The binder covered a mixed surface on a DUF4864 domain-containing protein from Rhodobacterales, where helices and strands presented aliphatic and aromatic side chains among charged and polar ones, and loops completed the site.

Target sequence: MRLIPALLLTLTLALPRPVWAEPEAVKQVIRDQIAAFQVDDFTTAFGYATDKIQGLFGTPQNFGQMVQRGYPMVWRPTALTFLSTKDHPGGVVQSIEVQDRKGRRYVLDYLVLDTDAGWRIDGVFLRPPSDVGV

Starting nanobody (VHH) sequence: QVQLVESGGGMVQPGGSLRLSCAASGFSISEAWSSWVRRAPGKGPEWVSTIMGYTGAASYAESVEGRFTISRDNAKNTLYLQMNSLKPEDTALYYCAKLGRTDDGELGLYWGQGTQVTVSS

Co-folded model of the target and the binder:
């Protein structure tokens, strides 16, 4: 019985996917975009956004201006902590906490989609501060 | 069913003023960042202004700072752009864009069909 060639092919195809591979890949995209912001590499940072986000802003320079002036806590955070990861149609929602230079903390939800080009950021959503409305 | 409906565009002479409105339904503008983005003829989209959902803090592109004011009315769920001292370079299709959570709990980027602003003599 010649099962060895089929078993070898099955073993190579049946290697378990790491349980952390999808969440770690998503976290890495977020780290890489923030790292690009830290050095004002808006071309690289823009590349981590989905085509929809890229279409909204048109150019890396316009995207960079929006981030610097509209989203400064993700432009130059002094701390980054990954929180929960939740399933979402077509991707995941990755929550993060960032800290700005004044020590203020922000919790954001990153919508990250599994596209044909890889994992891409489709939105960043600021959560309300715990003290808002008290 | 999220809707963003822009209005208030039109023709105006240089130095004139317009006020754009963006009526939102299916989500609350108080929970997310709301933006105005414009698209001039022959150009790609250009970010104009953002207002932060919870703080109400606003930011502007350098090209419009001092002339444009973003605001909102949370009770009417409506975003505004007051445009003063308009220039021919401000001629564009103006979109409101919303990064937020819908009433159904879905996260996403939403934008409307736009309203045309034309500045010419």
């Amino acid at each position: 019985m010649r099962l060895i060639p089929a078993l070898l092919l099955t073993l190579t195809l049946a290697l378990p996917r790491p349980v952390w591979a999808e969440p770690e890949a998503v976290k890495q995209v977020i780290r890489d975009q923030i790292a690009a912001f830290q050095v004002d590499d808006f071309t690289t940072a823009f590349g981590y956004a989905t085509d929809k986000i890229q279409g909204l802003f048109g150019t890396p320079q316009n995207f960079g201006q929006m981030v610097q002036r509209g989203y400064p806590m993700v432009w130059r955070p002094t701390a980054l902590t990954f929180l929960s990861t939740k399933d979402h149609p077509g991707g995941v929602v990755q929550s993060i906490e960032v800290q700005d230079r004044k020590g203020r903390r922000y919790v954001l939800d990153y919508l990250v989609l599994d596209t044909d080009a890889g994992w891409r950021i489709d939105g960043v959503f600021l959560r309300p501060p715990s003290d808002v409305g008290v | 069913q999220v809707q963003l409906v822009e209005s208030g565009g039109g023709m105006v002479q240089p130095g004139g003023s317009l006020r754009l409105s963006c009526a939102a339904s299916g989500f609350s503008i108080s929970e997310a960042w709301s933006s105005w983005v414009r698209r001039a003829p022959g150009k790609g989209p250009e970010w104009v202004s953002t207002i932060m959902g919870y703080t109400g803090a606003a930011s502007y592109a350098e090209s419009v700072e001092g002339r444009f004011t973003i605001s909102r009315d949370n009770a009417k769920n409506t975003l505004y752009l007051q445009m003063n001292s308009l220039k021919p370079e401000d001629t564009a299709l103006y979109y409101c864009a919303k990064l937020g959570r819908t009433d159904d709990g879905e996260l996403g980027l939403y934008w409307g069909q736009g309203t045309q602003v034309t500045v010419s003599s």

Nothing was tested at the bench: the structures and all effects on binding were computed. Residues are numbered sequentially along each chain, without an antibody numbering scheme. Each variant carried one substitution and was compared with the running best, initially the starting design.

## Variant 1: alanine 97 to phenylalanine

Changing alanine 97 to phenylalanine in CDR3 was predicted to improve binding greatly. Alanine had rested against the target's helical Leu56, whereas the ring reached both Leu56 and Phe57. Binder Trp33 also gained contact with target Met66, and binder Leu99 with target Val124. The larger side chain probably filled hydrophobic space that a methyl group left empty. This variant became the running best.

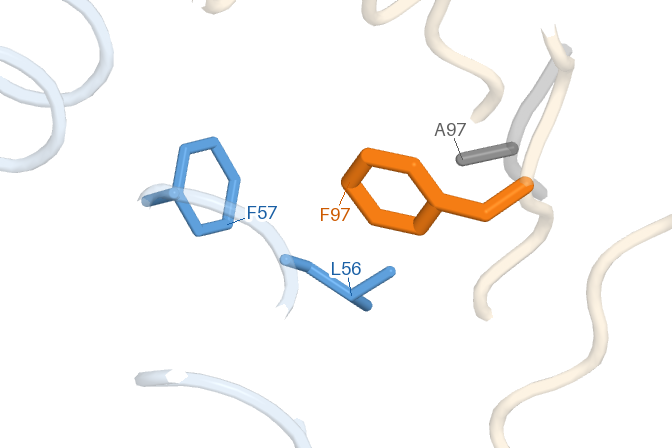
Alanine 97 to phenylalanine, with the old side chain in gray, the new one in orange and target Leu56 and Phe57 in blue. Only one of the repeated predictions is pictured each time, with dashes for its possible hydrogen bonds; the text follows the consensus of the predictions, so the two can differ.

## Variant 2: threonine 50 to proline

With threonine 50 changed to proline in CDR2, the design underperformed severely in silico. Threonine had only grazed target Met66, and the variant could not be placed reliably on the target, leaving its contacts unknown. Proline restricts the backbone and lacks an amide hydrogen, so it may have distorted the start of CDR2. Thr50 stayed.

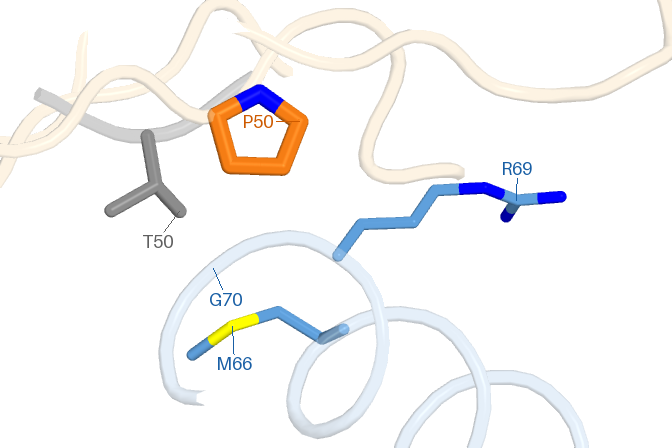
Threonine 50 to proline, with target Met66, Arg69 and Gly70.

## Variant 3: tyrosine 54 to aspartate

The CDR2 substitution of tyrosine 54 to aspartate was predicted to impair binding sharply and was dropped. Tyrosine had lain along the target from Leu126 to Pro129, hydrogen bonding to the backbone of Arg127. Aspartate kept only target Pro128 and Pro129, and binder Met52 lost target Tyr71. A short, charged group seemed a poor replacement for a ring spanning this stretch.

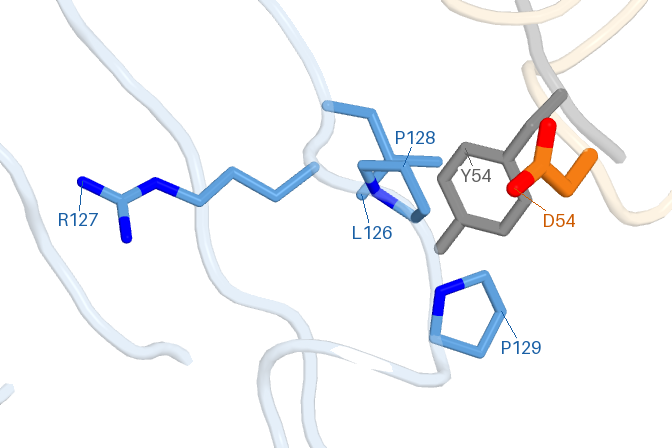
Tyrosine 54 to aspartate, beside target Leu126 through Pro129.

## Variant 4: glutamate 106 to threonine

Changing glutamate 106 to threonine in CDR3 gave a variant that underperformed in silico. Glutamate had brushed the target's loop residues His88 and Pro89, while threonine settled against His88. That firmer contact did not explain the decline, and Glu106 was retained.

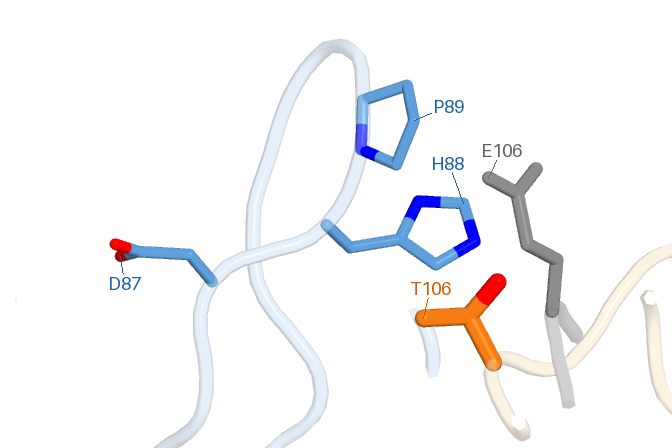
Glutamate 106 to threonine, near target Asp87, His88 and Pro89.

## Variant 5: phenylalanine 97 to valine

Shrinking phenylalanine 97 to valine in CDR3 was predicted to impair binding. Valine still met target Leu56 but fell short of Phe57. Hydrophobic character alone was apparently insufficient without the ring's reach, and the running best kept Phe97.

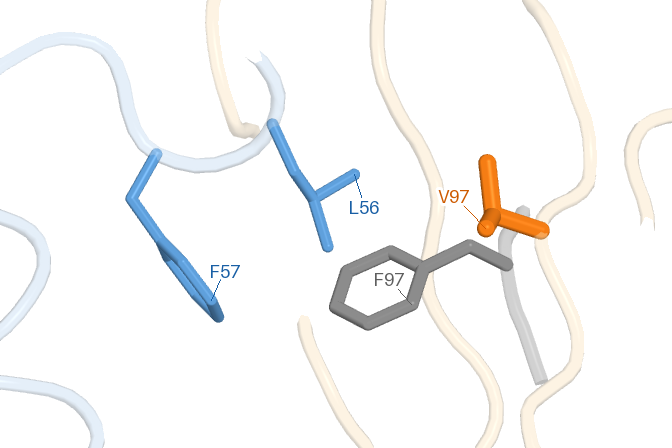
Phenylalanine 97 to valine, with target Leu56 and Phe57.

## Variant 6: threonine 50 to tryptophan

The variant taking threonine 50 to tryptophan underperformed by a wide margin in silico and was set aside. In place of threonine's faint touch on target Met66, the indole pressed against Arg69 and Gly70. Elsewhere, binder Trp47 shifted from target Arg69 to Asn62, binder Tyr54 lost target Arg127, and a backbone hydrogen bond between binder Glu62 and target Gln65 disappeared. Together with proline, this suggested that the position tolerated neither bulk nor backbone constraint.

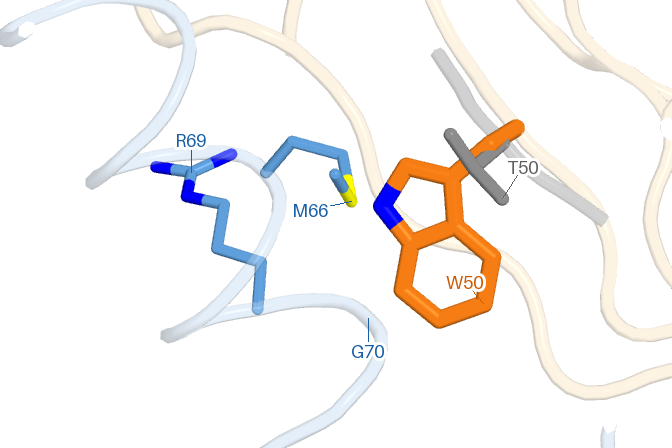
Threonine 50 to tryptophan, beside target Met66, Arg69 and Gly70.

## Variant 7: leucine 109 to valine

Changing leucine 109 to valine in CDR3 left predicted binding about the same. Both side chains lay against the target's helical Lys52 and Ile53, which may explain the tolerance. Binder Leu99 lost target Gly123 and Val124, and binder Leu107 lost a backbone hydrogen bond to target His88, without evident cost. Leu109 remained in the running best.

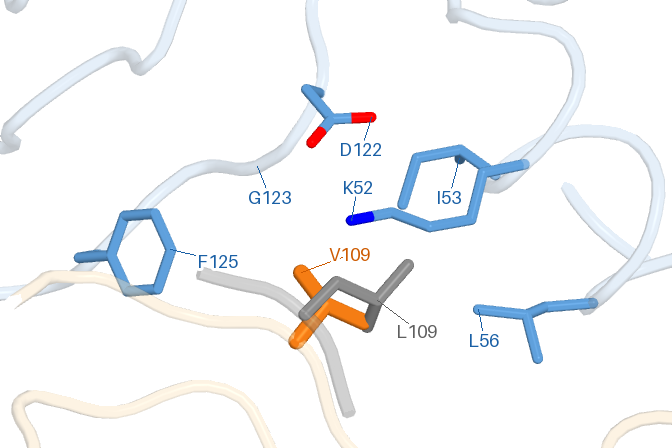
Leucine 109 to valine, with target residues including Lys52, Ile53 and Leu56.

## Variant 8: threonine 55 to alanine

Trimming threonine 55 to alanine in CDR2 was predicted to impair binding, so Thr55 stayed. Threonine had just skimmed target Leu126, alanine made no lasting contact, and binder Leu109 lost target Ile53. Such small changes offered little explanation, though threonine may have helped shape its loop.

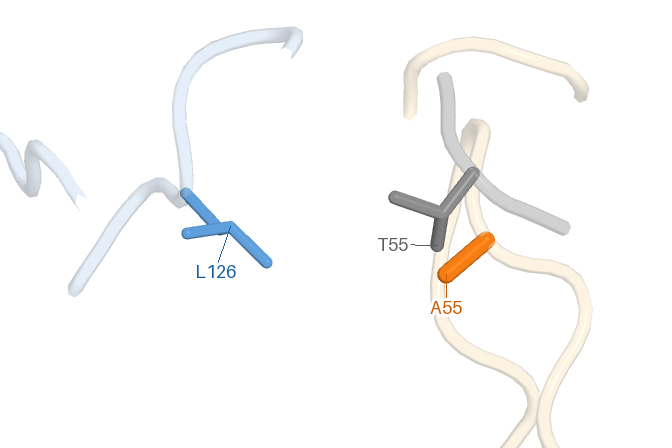
Threonine 55 to alanine, near target Leu126.

## Variant 9: leucine 99 to phenylalanine

With leucine 99 changed to phenylalanine in CDR3, the variant outperformed the running best in silico. The ring kept leucine's contacts with the target strand at Gly123, Val124 and Phe125 and added Leu111, although binder Leu109 lost target Lys52. Glycine has no side chain, so the strand plausibly offered room for a broad ring among its hydrophobic neighbours. Phe99 was carried forward with Phe97.

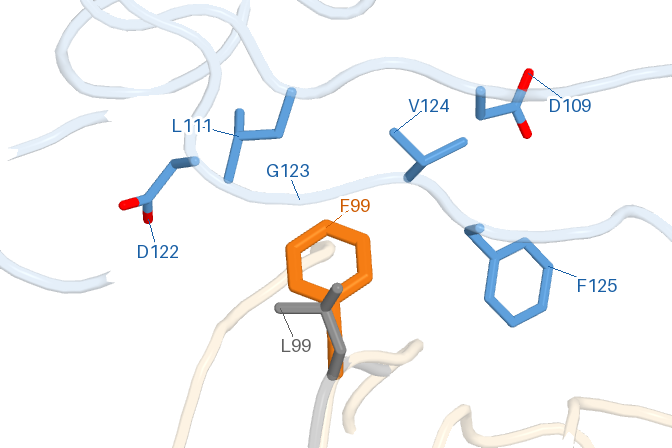
Leucine 99 to phenylalanine, with target residues including Leu111, Gly123, Val124 and Phe125.

## Variant 10: methionine 52 to glutamate

Switching methionine 52 to glutamate in CDR2 was predicted to impair binding severely. Methionine had touched target Tyr71, Met73 and Leu126, of which glutamate kept only Leu126. Binder Trp33 also lost target Phe57 and Met66. A carboxylate is costly to strip of water and probably suited this largely nonpolar patch poorly. Met52 was kept.

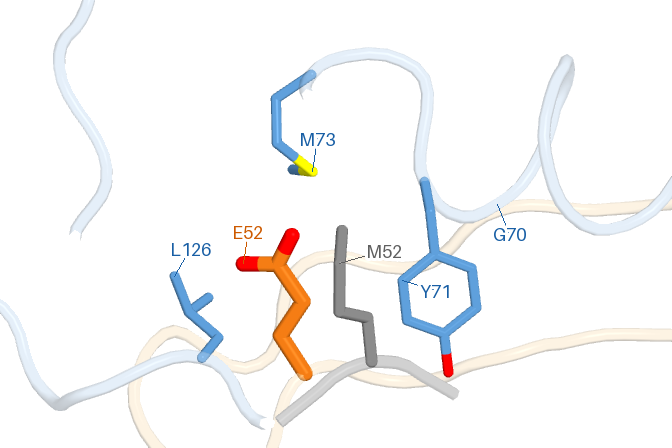
Methionine 52 to glutamate, with target Gly70, Tyr71, Met73 and Leu126.

## Variant 11: leucine 109 to asparagine

The substitution of leucine 109 to asparagine underperformed in silico and was dropped. Leucine's contacts with target Ile53 and Leu56 gave way to packing against Lys52 and hydrogen bonds to Lys52 and Asp122. Among other shifts, binder Trp33 lost target Tyr71. Since valine had been tolerated, the position appeared to favor nonpolar packing over added hydrogen bonds, which must compete with water.

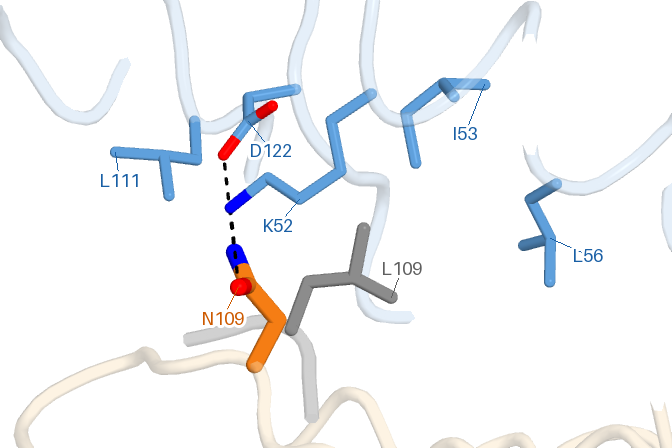
Leucine 109 to asparagine, with target residues including Lys52, Ile53, Leu56 and Asp122.

## Variant 12: tyrosine 54 to isoleucine

Changing tyrosine 54 to isoleucine was predicted to impair binding greatly. Like aspartate, isoleucine held target Pro128 and Pro129 but lost Leu126 and Arg127. Binder Glu31 also parted from target Phe125 and Pro128. With both a charged and a nonpolar replacement faring poorly, tyrosine's length and flat ring seemed the important features, and it stayed.

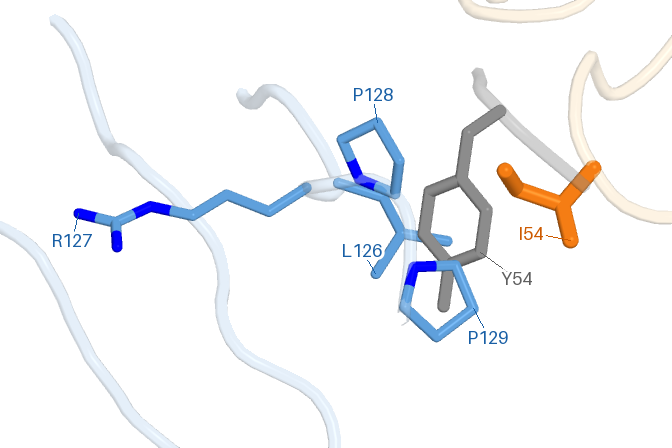
Tyrosine 54 to isoleucine, beside target Leu126 through Pro129.

## Variant 13: alanine 32 to glycine

The CDR1 variant taking alanine 32 to glycine outperformed the running best in silico and replaced it. Alanine had made no persistent contact, and glycine only brushed target Phe125. Next door, however, binder Trp33 exchanged target Met66 for Ile53 and Leu56. In the binder's framework, Val37 gained target Leu56 while Pro45 lost target Leu56 and Phe57. The benefit may have been indirect, with glycine letting the loop reseat its tryptophan.

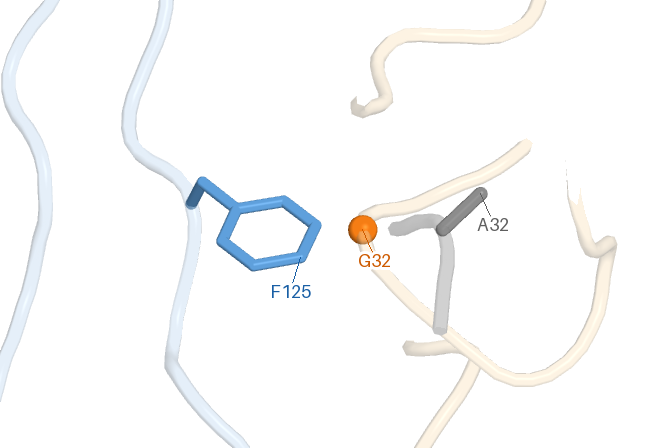
Alanine 32 to glycine, near target Phe125.

## Variant 14: phenylalanine 99 to leucine

Returning phenylalanine 99 to leucine made the design underperform heavily in silico. The ring had covered target Leu111, Gly123, Val124 and Phe125, but leucine reached only Phe125. Binder Trp33 lost target Phe57, and binder Trp47 lost target Leu56. The gap exceeded that in variant 9, suggesting that the ring mattered more alongside Gly32. Phe99 was retained.

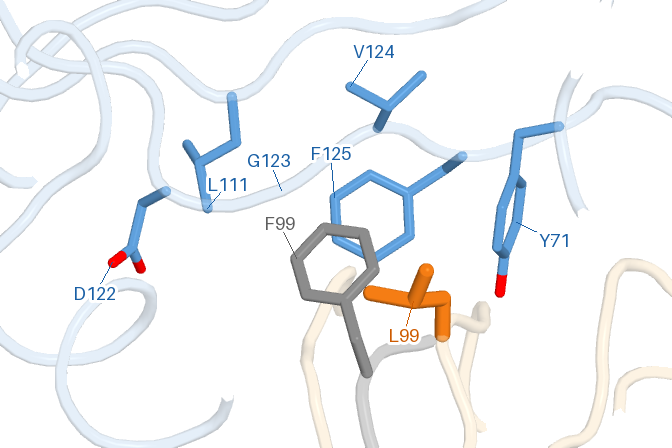
Phenylalanine 99 to leucine, with target residues including Leu111, Gly123, Val124 and Phe125.

## Variant 15: serine 59 to threonine

Changing serine 59 to threonine in CDR2 made no clear difference in silico. Threonine kept serine's contact with target Arg69 and added Met66, while binder Ala57 also reached target Arg69. The extra contacts were perhaps too peripheral to matter, and Ser59 stayed.

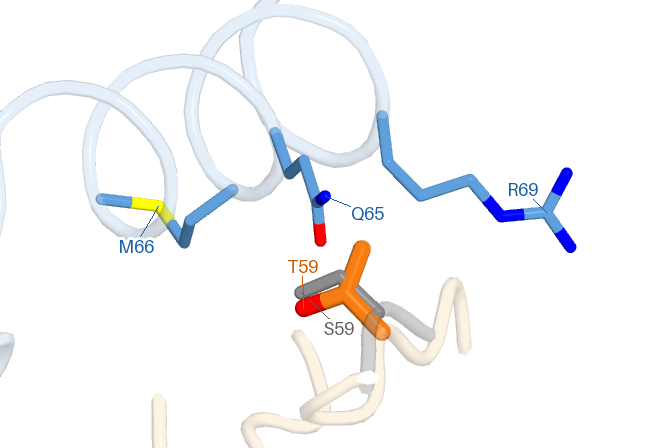
Serine 59 to threonine, with target Gln65, Met66 and Arg69.

## Variant 16: glutamate 106 to isoleucine

Predicted binding was essentially unchanged on taking glutamate 106 to isoleucine, and the substitution was not adopted. Glutamate by now rested against target His88, which isoleucine scarcely reached. The charge therefore seemed dispensable here, and the contacts did not reveal why threonine had fared worse in an earlier background.

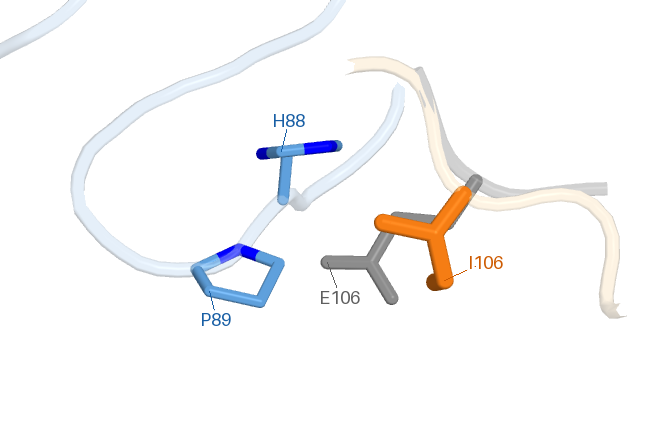
Glutamate 106 to isoleucine, near target His88 and Pro89.

## Variant 17: tryptophan 33 to methionine

The CDR1 substitution of tryptophan 33 to methionine was predicted to impair binding sharply. Tryptophan had spanned target Ile53, Leu56, Phe57 and Tyr71, with a hydrogen bond to Tyr71. Methionine retained only Phe57, and binder Leu109 lost target Leu56, although binder Tyr54 regained target Leu126 and Arg127. A slender chain presumably could replace neither the indole's broad face nor its hydrogen bond donor. Trp33 stayed.

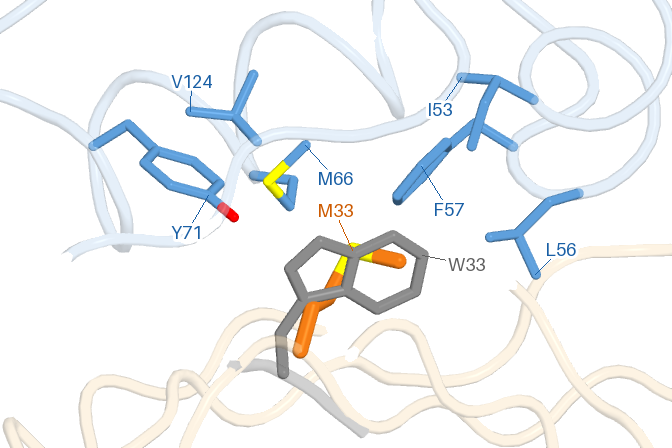
Tryptophan 33 to methionine, with target residues including Ile53, Leu56, Phe57 and Tyr71.

## The overall best and what the target favored

Variant 13 was the best overall. It combined Gly32, Phe97 and Phe99 and far outperformed the starting design in silico, with a confidently modelled interface.

Final sequence: QVQLVESGGGMVQPGGSLRLSCAASGFSISEGWSSWVRRAPGKGPEWVSTIMGYTGAASYAESVEGRFTISRDNAKNTLYLQMNSLKPEDTALYYCFKFGRTDDGELGLYWGQGTQVTVSS

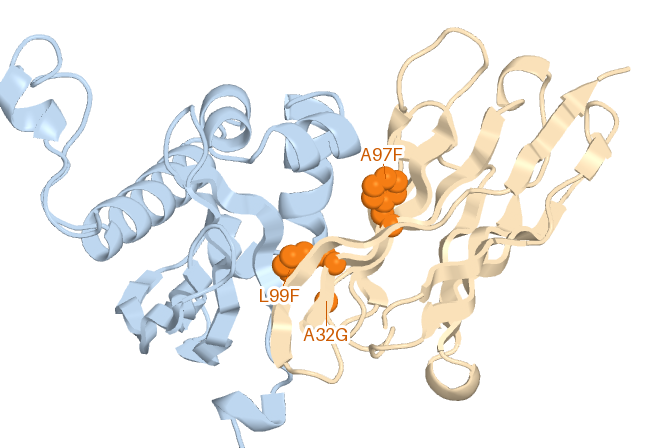
The final complex, with the target in pale blue, the binder in pale orange and the side chains that differ from the start as orange spheres.

The predictions favored a binder that laid aromatic side chains across the target's hydrophobic surface. Binder Trp33 and Phe97 covered the target helix around Leu56, supported by framework Val37 and Trp47. Binder Phe99 and Leu107 covered the target strands around Leu111 and Phe125, while binder Tyr54 lay against target Pro128 and Pro129. A salt bridge joined binder Arg101 to target Asp109, though no variant tested its value.

Around these rings, the predictions preferred methionine at binder position 52, an aliphatic residue at 109, glycine at 32 and threonine at 50 and 55. Position 59 accepted serine or threonine, and 106 glutamate or isoleucine. They argued against shrinking the rings at 33, 54, 97 and 99, placing charge at 52 or a polar amide at 109, and introducing proline or a bulky ring at 50.